Minibinder design against a Nitrospinota 2-(R)-hydroxypropyl-CoM dehydrogenase

The starting design is a 70-residue, three-helix minibinder that meets its target, 2-(R)-hydroxypropyl-CoM dehydrogenase from Nitrospinota, with all three helices. Every structure here is computed, and the effect of each replacement is inferred from a predicted interface rather than measured.

Target sequence: MRLENKTVIITGGGTGIGLACAERFQKEGARLALFGRRKDPLEAAARRLGANVLAVPGDITKEEDVDRLIEITLKQFGQIDVLVNNAGTLGGGALHETPNDMWDQVLDINLRGLFLLTRRVLAHMVERKSGSLVHISSILGLVAVPQTGAYNVSKGALNQLSRSIAVEYGPMNIRSNAVCPGMVETDMTEELRGNAELMEDWKEHYYPLRRFAKAEEIANACLFLASDESSFITGTLLPVDGGFTAM

Starting design: SKEKEEKIQKLKDLRKEIQKQQYEWYRLGYDEGYTPDDLYDDYGLDPDEQDNFPFILLLLQRLIERLEAE

Here is the predicted structure of the unmutated complex.
């Protein structure tokens, strides 16, 4: 089992890519602390995944909730080996029309909150001289599209935070890497698949693999970067995008 | 041709509708304090779907542009 005896914190672990990571990591023997704002989905995920999975409700932008997450995780599992930073929010619109409150919220959740948690996890990993951080970024942190300025900025900043951690903490045997997903299958993408001309245009011009990712495929990349199999990989920005950014 | 022009207009209408949905989600965020988890819990809006909106809008725009250039 690729994560046997490893303790992993996953933010946003109750839904989407975060839940897919929790499912995949649990199958590999990980002990998990799932962090998210909504208690019921988080506890439901933890119950379904089994005895070595904790649900820790909280808000990543609140230092007291971050501190409590660390305390509970260390009390229950004794160590933190991996952090999966997955919590985030969408922001958009033209930059000149972006309300201050939306700009502040996107950066507060996608960057400042992640930093608060990352700082506490790093302090622990420095003492242990061991750790792996996996940041769920986006290909929008690598390239830009119109009308996503606040989101793009937050994901670009996350990519640089990851690189900064890799460079600074590599001597402490701590790795930091970002996974940069493209489009992932959802109800909307399933609905749009009924538009044959749109789908053919997308496949022809954007997606060498001629499909969108499943959440499990993002989780598989996260697993590799979390595990000792990637022991010489740090500071990478790994697109998991079906070839979108290769063109 | 008329058939091509009608196709382009349908794609423009679709793009406009999707963008309108995206703006409503943003408004809930900055006006009402909703997070992606809140939107999922209260409105059923999948966090992964929220991340897809920029790509969907881009790809529709590019298809429209290619059809107009033909």
């Amino acid at each position: 089992m690729r994560l046997e005896n490893k303790t992993v914190i996953i933010t946003g672990g109750g839904t989407g890519i975060g839940l897919a990571c929790a499912e995949r990591f649990q199958k590999e023997g990980a002990r998990l602390a799932l962090f998210g704002r909504r208690k019921d989905p988080l506890e439901a995920a933890a119950r379904r995944l089994g005895a070595n999975v904790l649900a820790v409700p909280g808000d990543i932008t609140k230092e007291e909730d971050v501190d409590r997450l660390i305390e509970i995780t260390l009390k229950q599992f004794g160590q933190i080996d991996v952090l999966v930073n997955n919590a985030g929010t969408l922001g958009g619109g033209a930059l000149h029309e972006t309300p201050n409150d939306m700009w502040d919220q996107v950066l507060d959740i996608n960057l400042r909150g992640l930093f608060l948690l990352t700082r506490r996890v790093l302090a622990h990993m420095v003492e242990r001289k061991s750790g792996s951080l996996v940041h769920i970024s986006s290909i929008l942190g690598l390239v830009a599209v119109p009308q996503t300025g606040a989101y793009n900025v937050s994901k670009g900043a996350l990519n640089q935070l990851s690189r900064s951690i890799a460079v600074e903490y590599g001597p402490m045997n701590i790795r930091s890497n970002a996974v940069c997903p493209g489009m992932v299958e959802t109800d909307m993408t399933e609905e749009l698949r009924g538009n044959a001309e749109l789908m053919e245009d997308w496949k022809e011009h954007y997606y060498p693999l001629r499909r969108f990712a499943k959440a499990e495929e993002i989780a598989n990349a996260c697993l590799f970067l979390a595990s000792d199999e990637s022991s010489f990989i740090t500071g990478t920005l790994l697109p998991v995008d079906g070839g979108f950014t290769a063109m | 041709s008329k058939e091509k022009e009608e196709k382009i207009q349908k794609l423009k209408d679709l793009r406009k509708e999707i963008q309108k949905q995206q703006y409503e989600w943003y408004r809930l965020g900055y006006d009402e304090g909703y997070t992606p988890d809140d939107l999922y819990d209260d409105y059923g809006l999948d966090p992964d779907e929220q991340d897809n909106f920029p790509f969907i809008l881009l790809l529709l725009q590019r298809l429209i542009e290619r059809l107009e250039a033909e």

Binder helix 1 rests Y26 and Y30 near target L90 and M102, while acidic helix 2 faces target R37 and R38. Helix 3 begins with polar residues near target Y151 and T186, then runs along a hydrophobic surface that includes target I139, M183 and W202.

The first design, E49->D/L63->Y, is predicted to bind more tightly than the start. The shorter D49 keeps its contacts with target T186 and M188 and adds a hydrogen bond to T186, while Y63 covers target L198 and D201 as leucine did. The new bond may explain the gain, although binder N52 loses its own bond to that threonine. This becomes the current lead.

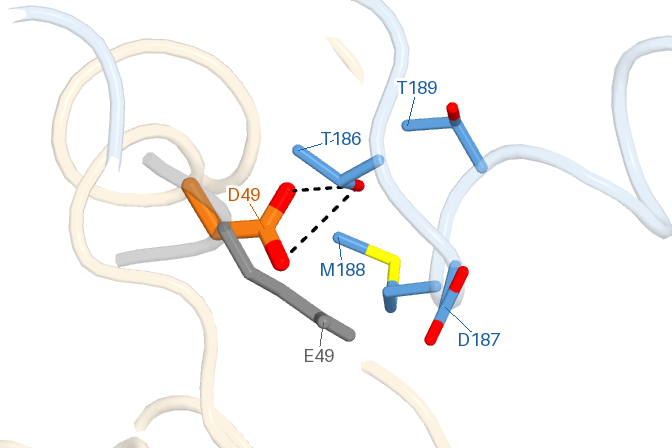
E49->D beside target T186 and M188, with the old side chain in gray, the new one in orange and target residues in blue. In every panel, a dashed line is a polar contact in that particular model; the discussion ignores those that don't recur across predictions.

D38->Q/D49->T/L60->V is strongly disfavored by the calculation. In the current lead, D38 pairs with target R37 and R38, D49 bonds to target T186, and L60 touches target L198. Removing two charges and shortening the leucine could all matter, but the variant has no reliable placement to inspect.

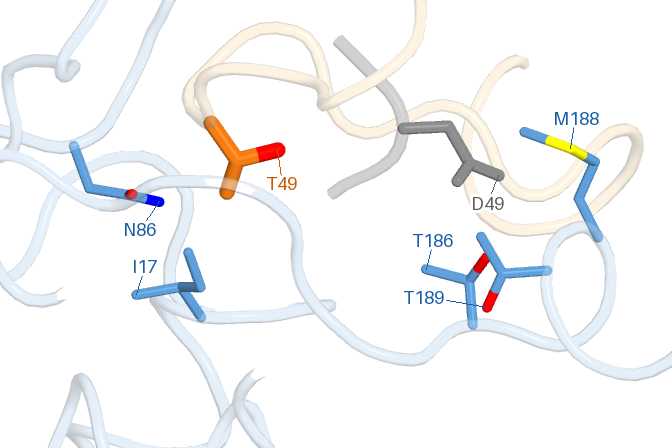
D49->T, laid onto the earlier design's pose, near target T186, M188 and T189.

With Q22->N/R62->W, predicted affinity decreases sharply. Q22 only grazes target L90, as R62 does target Y206, and the model cannot place the variant with confidence. These faint contacts do not explain the drop.

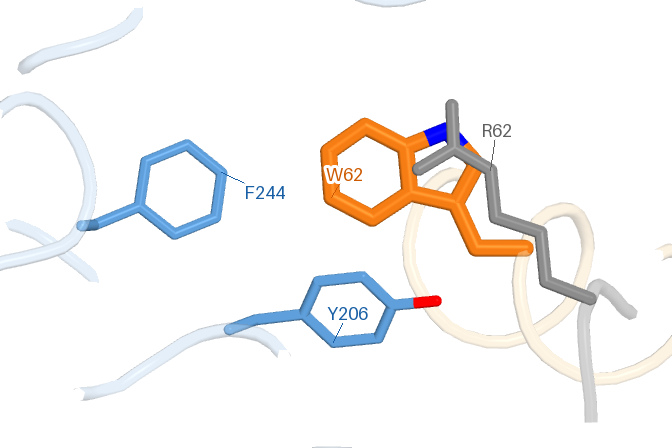
R62->W beside target Y206 and F244.

D41->E/F55->L outperforms the current lead in silico. Position 41 shifts from target P41 to R38, a suitable neighbor for a longer acid. L55 retains target I139, M183 and F244 but gives up L140 and V145, so the gain does not seem to come from more hydrophobic contact. Both replacements carry forward.

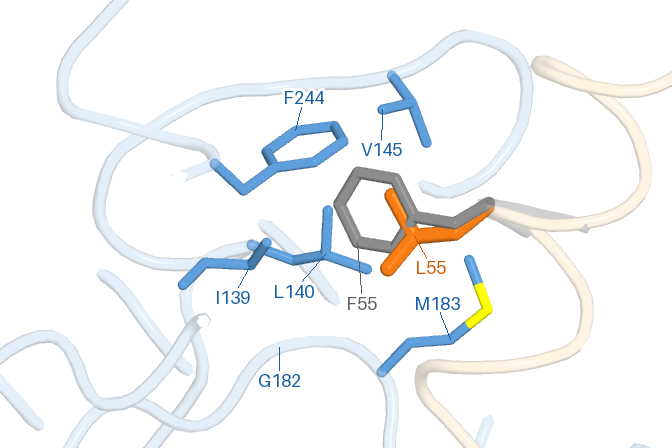
F55->L among target I139, L140, M183 and F244.

The predicted effect of G33->N/D37->E/I56->A is negative. N33 makes no lasting contact where glycine brushed target R37 and Q105, and E37 loses the aspartate's hydrogen bond to target T15. A56 scarcely reaches target M183, L192 and W202, which isoleucine packed against. The cost cannot be assigned to any one loss.

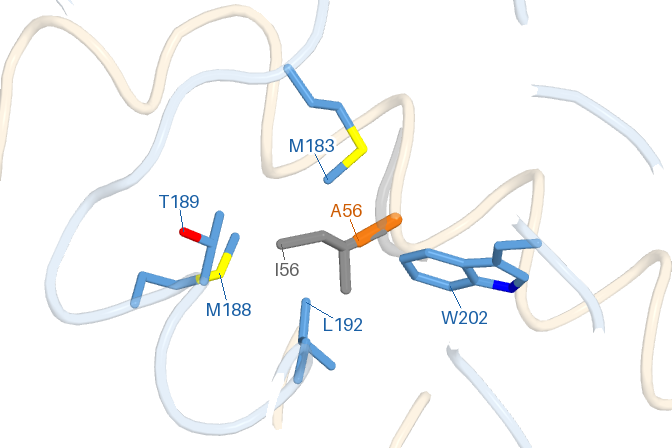
I56->A facing target M183, M188, L192 and W202.

For G29->A/P36->A/E41->Y, predicted affinity increases. A36 forms a backbone hydrogen bond with target G88, plausibly because alanine has the amide hydrogen that proline lacks. Y41 extends beyond target R38 to T15 and P41, while A29 loses glycine's backbone bond to target Q105. Binder G33 and Y34 also gain backbone bonds, suggesting closer seating of the loop. This design is now the current lead.

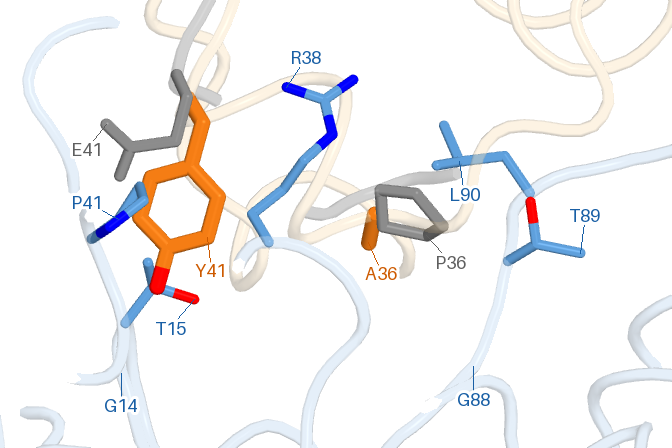
E41->Y and P36->A with target T15, R38, P41 and G88.

Y30->I/Y41->H/P54->L is predicted to bind more weakly. I30 cannot make tyrosine's hydrogen bond to target D101, and H41 no longer reaches target T15. L54 adds target Y151 to the proline's contacts with L140 and T148. Binder D31 also comes close to target D101, so repulsion may contribute.

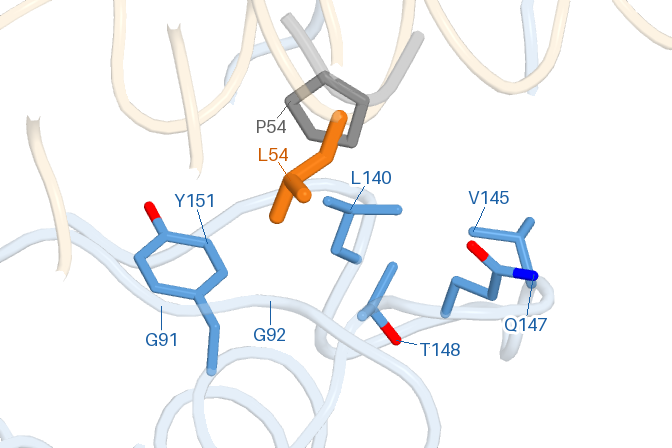
P54->L near target L140, T148 and Y151.

L14->M/I18->E/P54->A underperforms in silico. Position 14 stays at the margin, E18 loses isoleucine's contact with target L192, and A54 keeps target T148 but loses L140. Proline may fit this spot particularly well, though neither the larger nor the smaller replacement is tested alone.

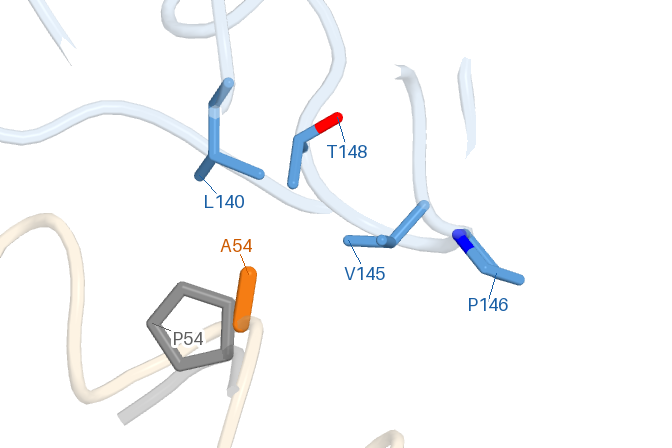
P54->A near target L140 and T148.

Y26->F/D48->G leaves predicted affinity about level, so the current lead stands. F26 stays on target L90, G91 and G92 and adds M102 and V106. G48 gives up the aspartate's contacts with target G16, I17 and V184, including a bond to the I17 backbone. Either the hydroxyl and the acid are both dispensable, or the changes offset each other.

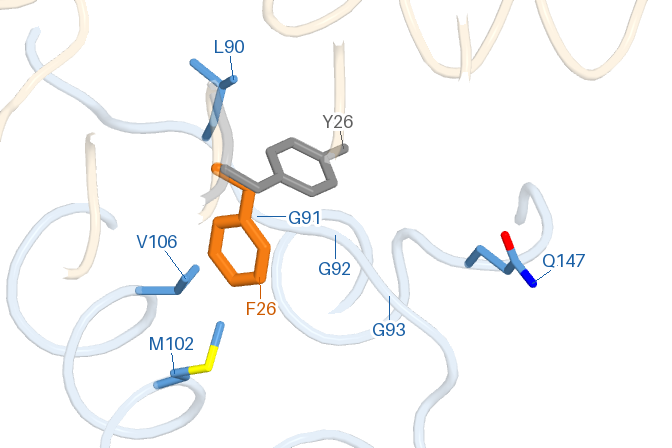
Y26->F against target L90, G91, G92, M102 and V106.

The calculation heavily disfavors G33->A/D38->E/L55->H. A33 preserves the backbone bond to target R37, but E38 keeps a salt bridge only to target R37, where aspartate also engaged R38. H55 bonds to target Y207 yet puts a polar ring among I139, M183 and F244. Weaker charge pairing and buried polarity are both plausible causes.

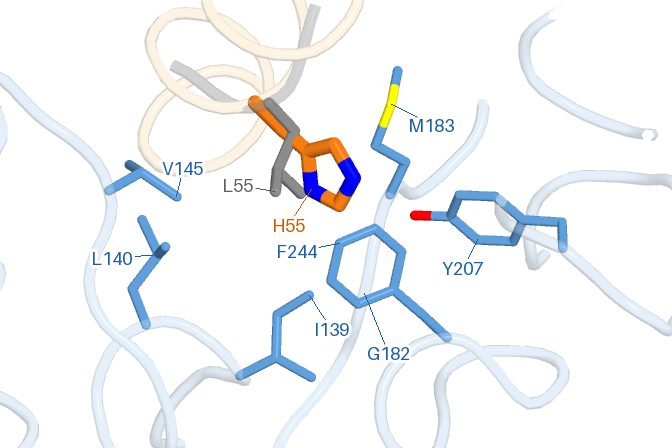
L55->H among target I139, M183, Y207 and F244.

Predicted affinity decreases with Y26->Q/D37->E/L59->Y. Q26 leaves target L90 and bonds to the G92 backbone, while E37 trades a bond to target T15 for one to the G14 backbone. Y59 keeps target W202, Y206 and F244 and adds M183 and a bond to Y207. Its bulk may disturb its neighbors, since binder L55 loses target G182 and F244.

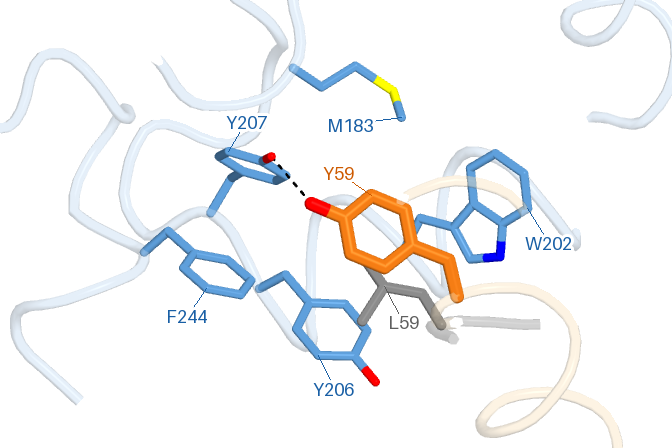
L59->Y with target M183, W202, Y206, Y207 and F244.

L39->F/L59->D has a negative predicted effect. F39 lies more fully against target L90 than leucine did. D59 gains a bond to target Y207 but loses F244 and sets a charge beside W202 and Y206. As with tyrosine, that bond may be poor compensation for losing a well-fitting nonpolar side chain.

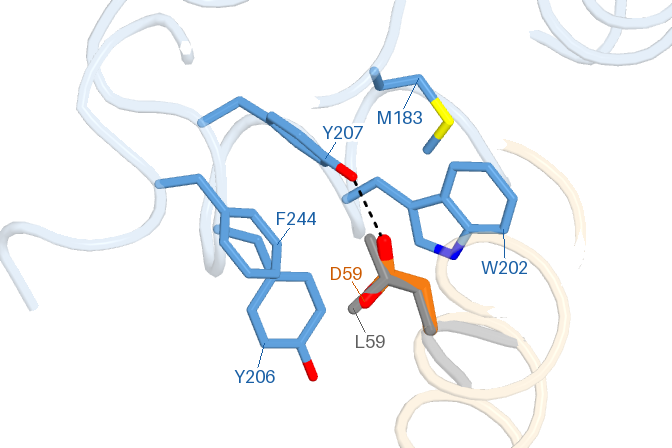
L59->D near target W202, Y206, Y207 and F244.

D51->Y/L55->F/R62->V performs about as well as the current lead in silico and is not kept. Y51 exchanges hydrogen bonds with target S138 and Y151 for packing against I17, S138, P181 and V184, while binder Q50 picks up a bond to target Y151. F55 regains target L140 and V145, and V62 only skims target Y206. New packing may balance the lost bonds.

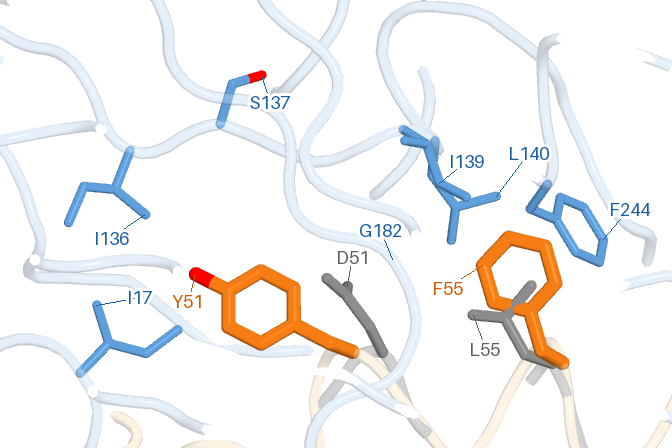
D51->Y and L55->F near target I17, I139, L140 and F244.

Q22->Y/T35->N/D37->E is favored by the calculation and becomes the current lead. Where glutamine had no lasting contact, Y22 lies against target L90 and G92 and bonds to the G91 backbone. N35 touches target I109 as threonine did, and E37 moves from target G12 and T15 to G36 and the R37 backbone. A flat ring suits a glycine-rich loop, making Y22 a plausible contributor, especially as E37 also appears in two disfavored designs.

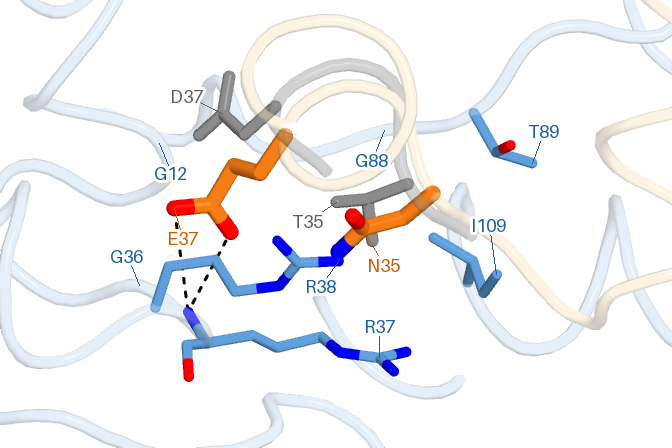
D37->E and T35->N with target G12, G36, R37 and I109.

D49->S/D51->N/R66->Y is predicted to bind much more weakly. S49 loses the bond to target T186, and Y66 retains only target H205, giving up a salt bridge to D201 and a bond to Y206. N51 keeps its bonds to target S138 and Y151 and adds others to the P181 and G182 backbone. The losses at positions 49 and 66 are the likelier causes.

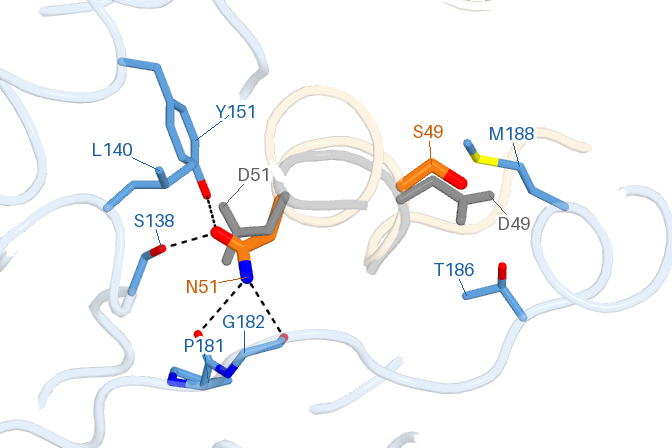
D51->N and D49->S near target S138, Y151, T186 and M188.

The predicted effect of I56->A/L59->M is neutral, and the current lead stays. A56 again withdraws from target M183, M188, L192 and W202, while M59 keeps target M183, W202 and Y206 and exchanges F244 for Y207. Flexible, nonpolar methionine seems acceptable here, and A56 need not be costly.

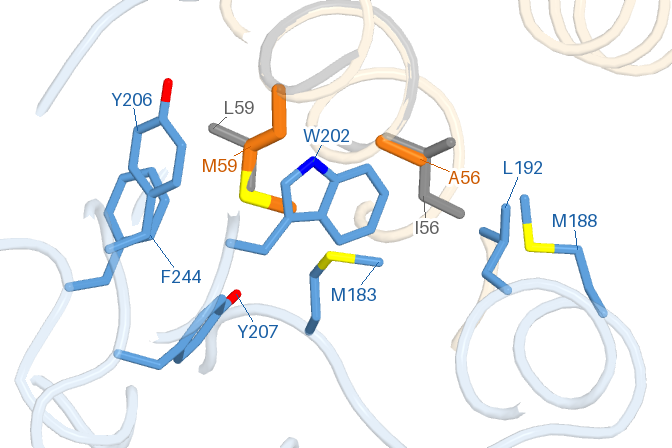
L59->M and I56->A with target M183, L192, W202 and Y206.

The best design overall is the one reached with Q22->Y/T35->N/D37->E. Relative to the start it carries Q22->Y/G29->A/T35->N/P36->A/D37->E/D41->Y/E49->D/F55->L/L63->Y. It is predicted to bind far more tightly, with a confidently modelled interface.

Final design: SKEKEEKIQKLKDLRKEIQKQYYEWYRLAYDEGYNAEDLYYDYGLDPDDQDNFPLILLLLQRYIERLEAE

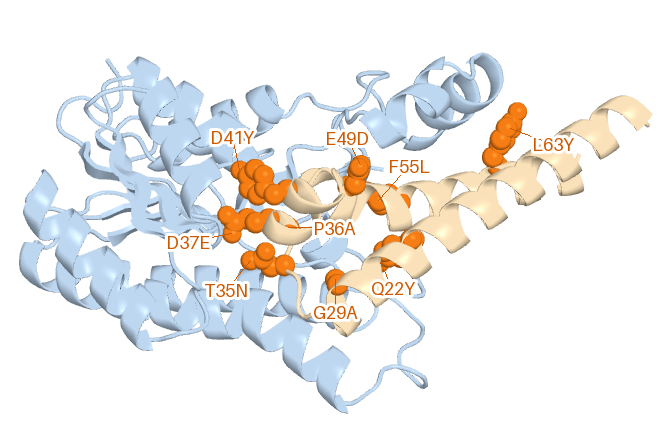
The whole final complex, with the target in pale blue, the binder in pale orange and side chains that differ from the start as orange spheres.

Because replacements come in groups, preferences at single positions remain inferences. On helix 1, the predictions favor aromatic residues at binder positions 22, 26 and 30, along the target's L90 to G93 loop and near D101 and M102. On helix 2, they favor alanine at 36 bonding to the target G88 backbone, aspartate at 38 pairing with target R37 and R38, and tyrosine at 41.

On helix 3, they favor aspartate at 49 for target T186, proline at 54, leucine or phenylalanine at 55, leucine or methionine at 59, and arginine at 66 for target D201. Binder positions 48, 51 and 56 appear more tolerant. The predictions argue against giving up D38 or D49, and against putting polar or charged groups at 55 and 59, even when these gain a hydrogen bond to target Y207.